# Designing a nanobody against the putative metal-dependent hydrolase YfiT

Target, YfiT from Planctomycetota: MDRALIDAYESAPAKLRAAAAGLTREELTARPGPGAWSILEVVSHIADSDAISIDRMKRIVTEDNPPLLYANETAYVARLFTHDQDLEDALTLLEVGRRQWARVLRRLPDDAFTRTGTHNRRGTVTLGMLVGDYIAHIDEHLTFIHGKRANLGKPV

Starting nanobody: QVQLVESGGGLVQPGGSLRLSCAASGFTFGNRLLTWVRQAPGKGPEWIADIFADGGIDRDDSTKGRFTISRDNAKNTLYLQMTSLKPEDTALYYCTAPREHSLSDDIELAYRGPGTQVTVSS

A model of the two together, with the target as the first chain:
Amino acid sequence: MDRALIDAYESAPAKLRAAAAGLTREELTARPGPGAWSILEVVSHIADSDAISIDRMKRIVTEDNPPLLYANETAYVARLFTHDQDLEDALTLLEVGRRQWARVLRRLPDDAFTRTGTHNRRGTVTLGMLVGDYIAHIDEHLTFIHGKRANLGKPV
Amino acid sequence: QVQLVESGGGLVQPGGSLRLSCAASGFTFGNRLLTWVRQAPGKGPEWIADIFADGGIDRDDSTKGRFTISRDNAKNTLYLQMTSLKPEDTALYYCTAPREHSLSDDIELAYRGPGTQVTVSS
Repeated sequence: MDRALIDAYESAPAKLRAAAAGLTREELTARPGPGAWSILEVVSHIADSDAISIDRMKRIVTEDNPPLLYANETAYVARLFTHDQDLEDALTLLEVGRRQWARVLRRLPDDAFTRTGTHNRRGTVTLGMLVGDYIAHIDEHLTFIHGKRANLGKPV
Repeated sequence: QVQLVESGGGLVQPGGSLRLSCAASGFTFGNRLLTWVRQAPGKGPEWIADIFADGGIDRDDSTKGRFTISRDNAKNTLYLQMTSLKPEDTALYYCTAPREHSLSDDIELAYRGPGTQVTVSS
């Protein structure tokens, strides 16, 4: 794995913070259409997904090919009172979680990034793949957040 | 390109039944997780059920005894059989398929269709 990806992984949450900045509560909770999350729901989802990912990565490092369970992250958004949550809390959890985990990732030997877990729906995944996947996860959601901001008349 | 098109919605009395279909194209259907989701006016999306490539099913407890997800890989079609319909089941129903790299259900990033309206009223 290219170790420059660890820097990208750690720095990615700042992009999300910038994309969610300067919005009122009404704008943060506005759902733009059928099947679409509000910006607050997306940020909360990313924080939840990230907590899941860090647990998966910790287990890959500390266990031999651990089982990794499929996560119903849509149910988290739907059933955990997401519009009652605080944007700053979600962003802070994401930033601190990745900062702490990136510190560990930098200490790992190169062969640690080839260690595996077995996802019960996707099969074998590696630590290196997860680092890359969770960089991409933020970038993909940023595209949709930018669209939601444009619909609100507040593009970044 | 990936395309998902739902059908089978309509107006139905409480206690009635409907069978929804989702016709899929533009991807290898038989190896993909497929999902039914609904959204009532003023609410966020609500997950109903997943059906995995191996036929395994994970579904929401609130509709588990009334709604059945199934797939026909030969026809590239996903189904939702709904029975004992209630007014609270009124919603736009749509199907989703995950993008190639997803490790979890992430409806925002999934491919999805435009939906089919189900309205349950007397």

The site combines YfiT's loops around Trp37, Tyr70 and Arg121 with a helical surface carrying His45, His137 and His141. The nanobody covers much of it with CDR3, helped by CDR1, CDR2 and the framework. Numbering is sequential along each chain, not an antibody scheme.

All structures and binding outcomes here are computed, not measured. Each round modifies the baseline, meaning the best design so far.

## The histidine cluster and the Tyr70–Arg121 patch

Round 1 tries D106T and L109G in CDR3. Asp106 hydrogen-bonds to the target's His45, His137 and His141, while Leu109 rests against its Glu140, His141 and Phe144. Swap these in and the nanobody ends up a weaker predicted binder. No reliable pose emerges, so contacts cannot tell us which substitution is responsible.

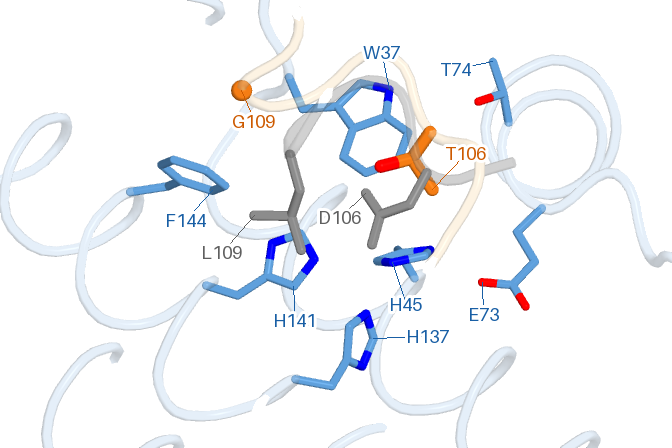
D106T and L109G near target Trp37, His45, His137, His141 and Phe144, with old side chains gray, new ones orange and target residues blue. Only one of the repeated predictions is pictured each time, with dashes for its possible hydrogen bonds; the text counts only contacts that most of the models share.

Round 2 makes L33W in CDR1, where the leucine touches target Tyr70. Versus the baseline, this is predicted to bind far better, and it carries forward. Trp33 reaches both Tyr70 and Arg121 on YfiT, probably because its broad indole suits aromatic and guanidinium neighbors alike.

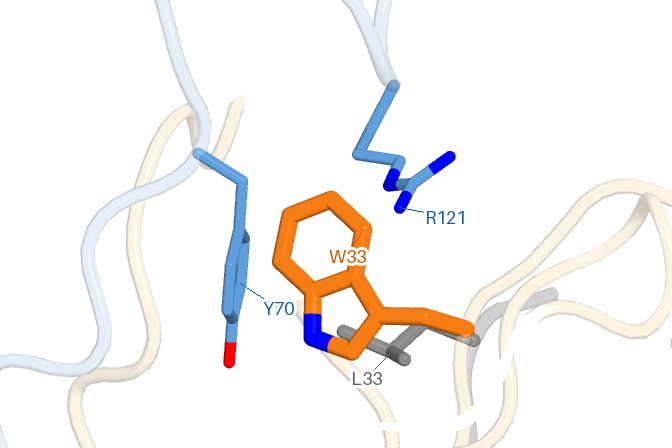
L33W beside target Tyr70 and Arg121.

Round 3 pairs G56S in CDR2 with S104D in CDR3. Gly56 has no consistent partner; Ser104 hydrogen-bonds to target Arg56 and Glu73 and touches Ala71. Predicted binding after these substitutions is improved, and both join the baseline.

Ser56 hydrogen-bonds to target Arg121. Asp104 forms a salt bridge with target Arg56 and bonds to the Ala71 backbone, despite the negative Glu73 nearby. Either substitution could explain the gain.

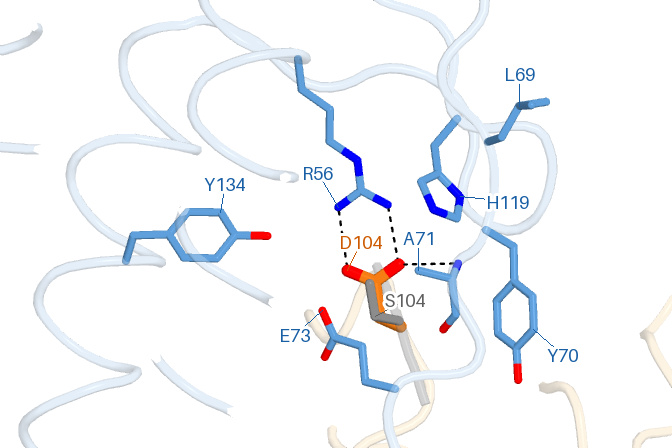
S104D among target Arg56, Ala71 and Glu73.

Round 4 tests F52Y in CDR2, where phenylalanine lies against target Tyr70 and Arg121. Add that hydroxyl and the modelled binder ends up far weaker. Tyr52 touches only Arg121, which loses its bonds to binder Asp54 and Ser56. The longer, polar-tipped ring may be hard to accommodate here.

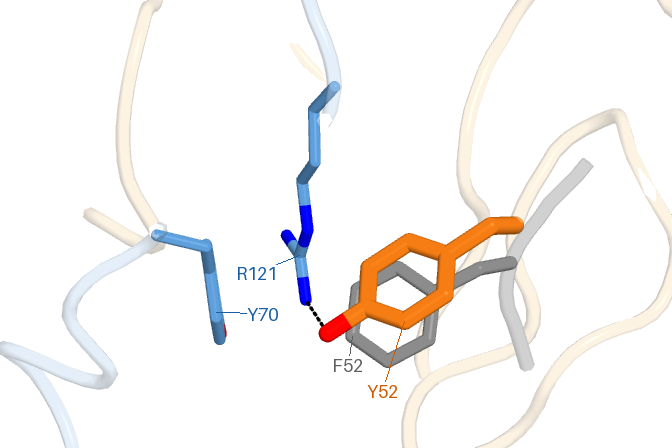
F52Y beside target Tyr70 and Arg121.

Round 5 combines R99Y and D106Y in CDR3. Arg99 forms a salt bridge with target Glu140, and Asp106 engages the histidine cluster. Against the baseline, the pair is predicted to bind far worse. The pose is uncertain, so a lost charge pair and crowding at the histidines are only plausible guesses.

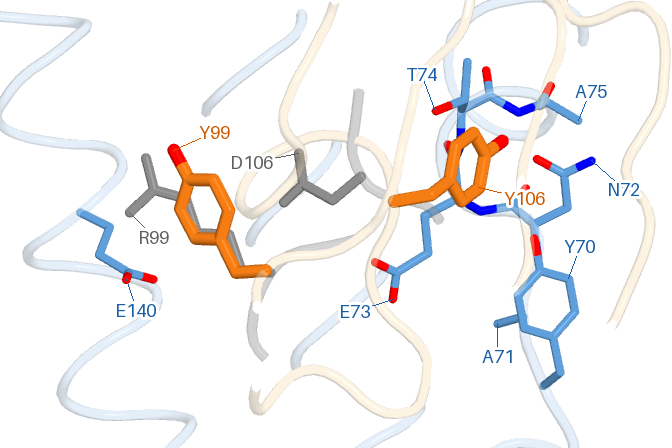
R99Y and D106Y overlaid on the earlier design's pose, with target Tyr70 through Ala75 and Glu140.

Round 6 brings F52G and, in CDR3, D105E. Phe52 sits on the Tyr70–Arg121 patch; Asp105 touches target Tyr70, hydrogen-bonds to Thr74 and pairs its backbone with that loop. Computed binding afterward is about unchanged, and the baseline stays.

Gly52 only grazes target Arg121, whose salt bridge switches from binder Asp54 to Asp50. Glu105 keeps the backbone pairing and adds contact with target Asn72. Gains and losses may cancel.

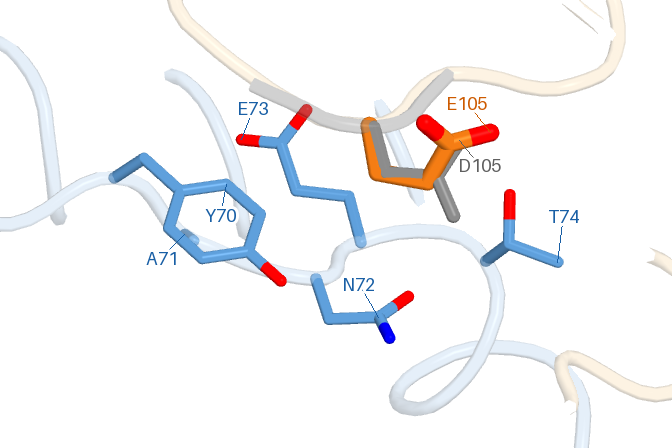
D105E along target Tyr70 through Thr74.

Round 7 tries W33L with L109G. Trp33 now spans target Tyr70, Arg121 and Arg122, while Leu109 covers Glu140, His141 and Phe144. Make both swaps and you get a far weaker predicted binder. Leu33 reaches only Tyr70, and Gly109 scarcely meets the helix. Undoing round 2 probably explains much of this, leaving glycine's share unclear.

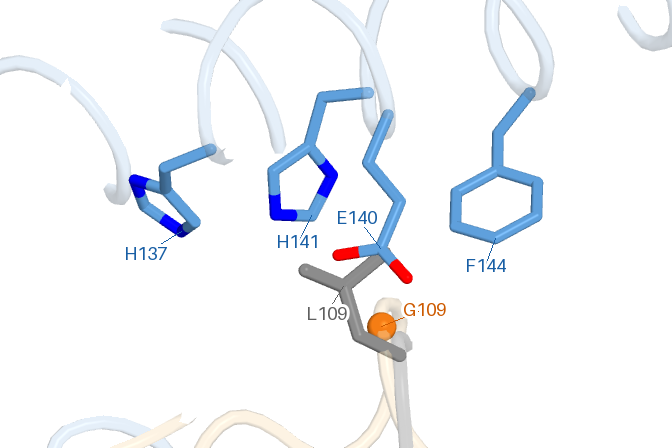
L109G facing target His137, Glu140, His141 and Phe144.

## CDR3 between Arg122 and the Tyr70 loop

Round 8 makes E100F in CDR3, where the glutamate's backbone hydrogen-bonds to target Arg122. Relative to the baseline, it is expected to bind worse. Phe100 finds no lasting contact, although binder His101 gains a bond to target Glu140. Since the lost bond involves the backbone, a change in loop shape seems likely.

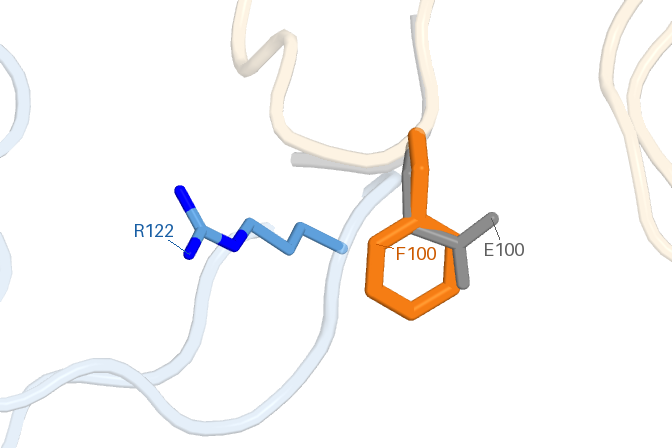
E100F near target Arg122.

Round 9 combines F52A and D104S. Phe52 contacts target Tyr70 and Arg121, and Asp104 bonds to target Arg56 and Ala71. Predicted binding after the pair is reduced. Ala52 retains only Arg121, while Ser104 trades its bonds for one to target Glu73. Losing the Arg56 salt bridge may matter, but its effect is not isolated.

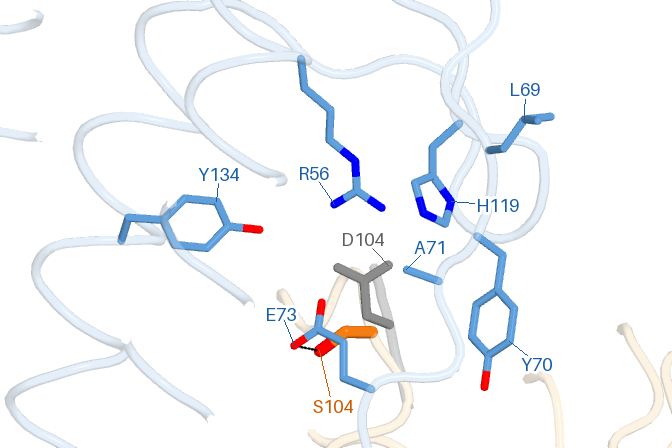
D104S among target Arg56, Ala71 and Glu73.

Round 10 introduces H101Y and L103Y in CDR3. His101 brushes target Arg122 and Asp133; Leu103 leans on target His119 and Arg122. Swap in both tyrosines and the nanobody is predicted to bind much like the baseline, so neither is kept.

Tyr101 contacts target Glu140 and Arg122. Tyr103 extends to target Val125, Leu130 and Tyr134 and hydrogen-bonds to Asp133. The contacts don't explain why this wider footprint earns nothing.

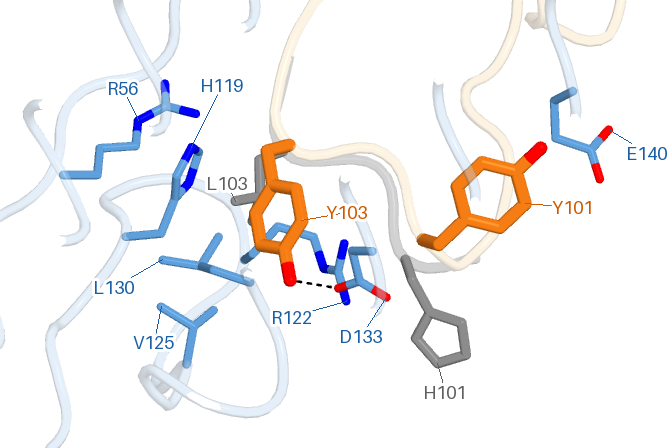
H101Y and L103Y with target His119, Arg122, Leu130, Asp133 and Glu140.

Round 11 tests W33M and D105W. Trp33 covers target Tyr70, Arg121 and Arg122, and Asp105 follows the Tyr70 loop. Versus the baseline, this variant binds far worse in the prediction. Met33 holds only Tyr70, whereas Trp105 preserves the backbone pairing and touches target Tyr70, Asn72 and Thr74. Losing the indole at 33 is the likelier cause, though bulk at 105 could contribute.

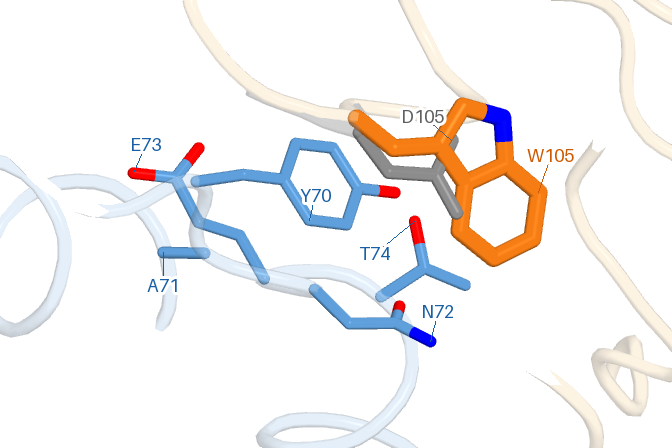
D105W along target Tyr70 through Thr74.

Round 12 pairs E100D with L103E. Both original residues contact target Arg122, and Leu103 also meets His119. Modelled binding after these substitutions is reduced. Asp100 loses the backbone bond. Glu103 gains a salt bridge to Arg122 but sits near target Asp133, so charge repulsion may add to a disturbed loop.

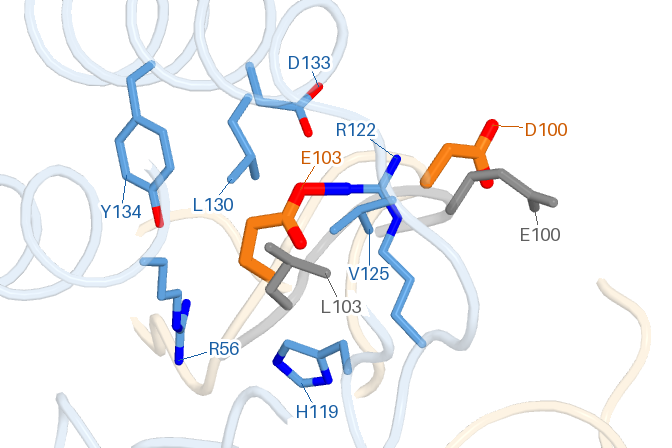
E100D and L103E with target His119, Arg122, Asp133 and Tyr134.

## The Trp37 surface and its neighbors

Round 13 tries H101D and D106S. His101 makes only glancing contact, while Asp106 touches target Trp37 and bonds to the histidine cluster. With both swapped in, predicted binding ends up about level with the baseline, which stays.

Ser106 keeps only Trp37, but binder Asp104 now bonds to target His45, and binder Ser102 to target Glu140. A small residue at 106 may leave room for its neighbors to compensate.

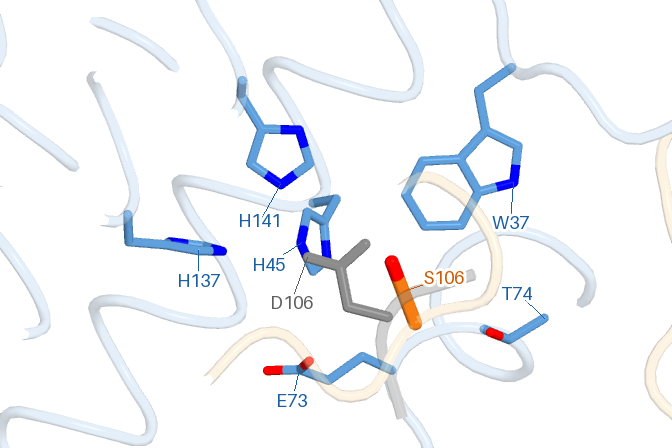
D106S near target Trp37, His45, His137 and His141.

Round 14 combines F52P with E108T in CDR3. Phe52 occupies the Tyr70–Arg121 patch; Glu108 forms a salt bridge with target Lys148 and bonds to the Trp37 backbone. Compared with the baseline, the pair is predicted to bind worse. Thr108 stays in contact but loses both polar links, and Pro52 touches only target Arg121. Either the missing carboxylate or proline's rigidity could be responsible.

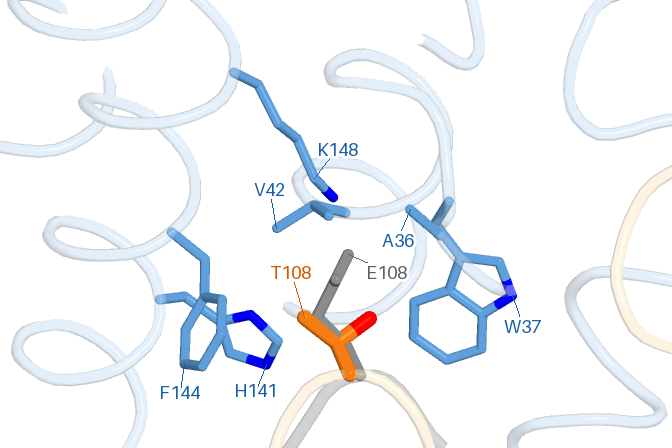
E108T among target Trp37, His141, Phe144 and Lys148.

Round 15 makes F52L and D105L. Both old residues touch target Tyr70, with Phe52 also meeting Arg121 and Asp105 bonding to Thr74. Predicted binding afterward is improved, and both leucines enter the baseline.

Leu105 keeps the backbone pairing and nestles against target Tyr70, Asn72 and Thr74. Leu52 touches target Arg121, which pairs with binder Asp50 in place of Asp54 and Ser56. Moderate nonpolar bulk may suit the loop better than a charge, but neither leucine can claim the gain alone.

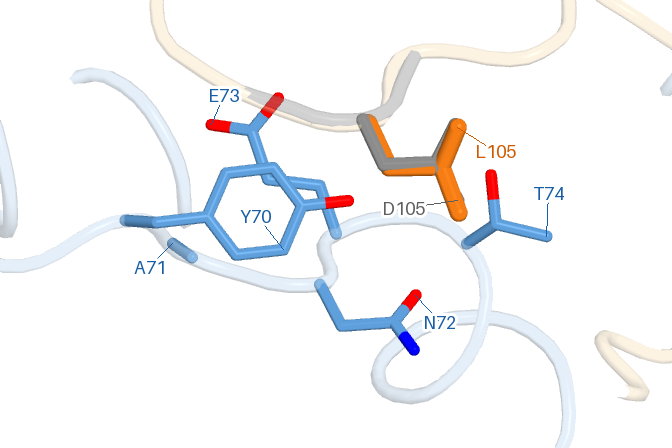
D105L along target Tyr70 through Thr74.

Round 16 tests D104N and D106L. Asp104 pairs with target Arg56, and Asp106 with the histidines. Swap these in and the nanobody ends up a far weaker predicted binder. There is no dependable pose to inspect, though removing both carboxylates plausibly leaves this polar region without suitable partners.

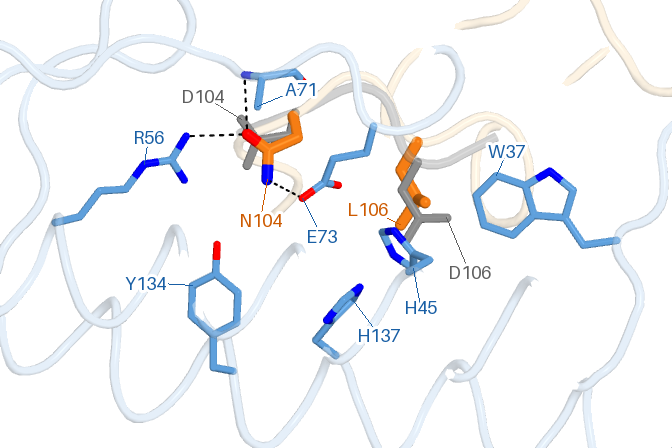
D104N and D106L with target Trp37, His45, Arg56, Glu73 and His137.

## What the YfiT interface wants

The best design comes from round 15 and carries L33W, F52L, G56S, S104D and D105L. It is predicted to bind far better than the start, with a confidently modelled interface.

Its sequence: QVQLVESGGGLVQPGGSLRLSCAASGFTFGNRWLTWVRQAPGKGPEWIADILADGSIDRDDSTKGRFTISRDNAKNTLYLQMTSLKPEDTALYYCTAPREHSLDLDIELAYRGPGTQVTVSS

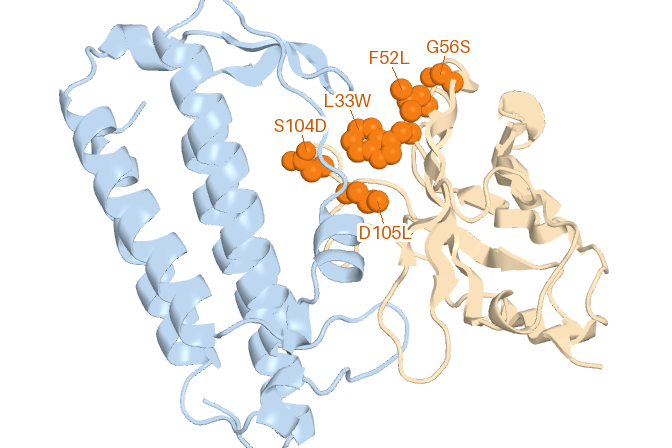
The final complex, with YfiT pale blue, the nanobody pale orange and side chains that differ from the start as orange spheres.

The predictions most clearly favor tryptophan at binder position 33, spanning target Tyr70, Arg121 and Arg122. Paired substitutions support aspartate at 104, facing target Arg56, and leucines at 52 and 105, with the backbone of 105 bonded along the Tyr70 loop. Binder Ser56 is retained but no longer makes its hydrogen bond.

They also favor keeping binder Glu100 and, on less direct evidence, Arg99 opposite target Glu140, Glu108 opposite target Lys148, and Leu109 against target Phe144. Position 106 appears to need something small and polar: aspartate engages the histidines, and serine is tolerated alongside H101D.

Tyr52 and Phe100 are each disfavored alone in the binder. Be wary too of Glu103 and of threonine, leucine or tyrosine at 106, all seen only in pairs predicted to bind worse.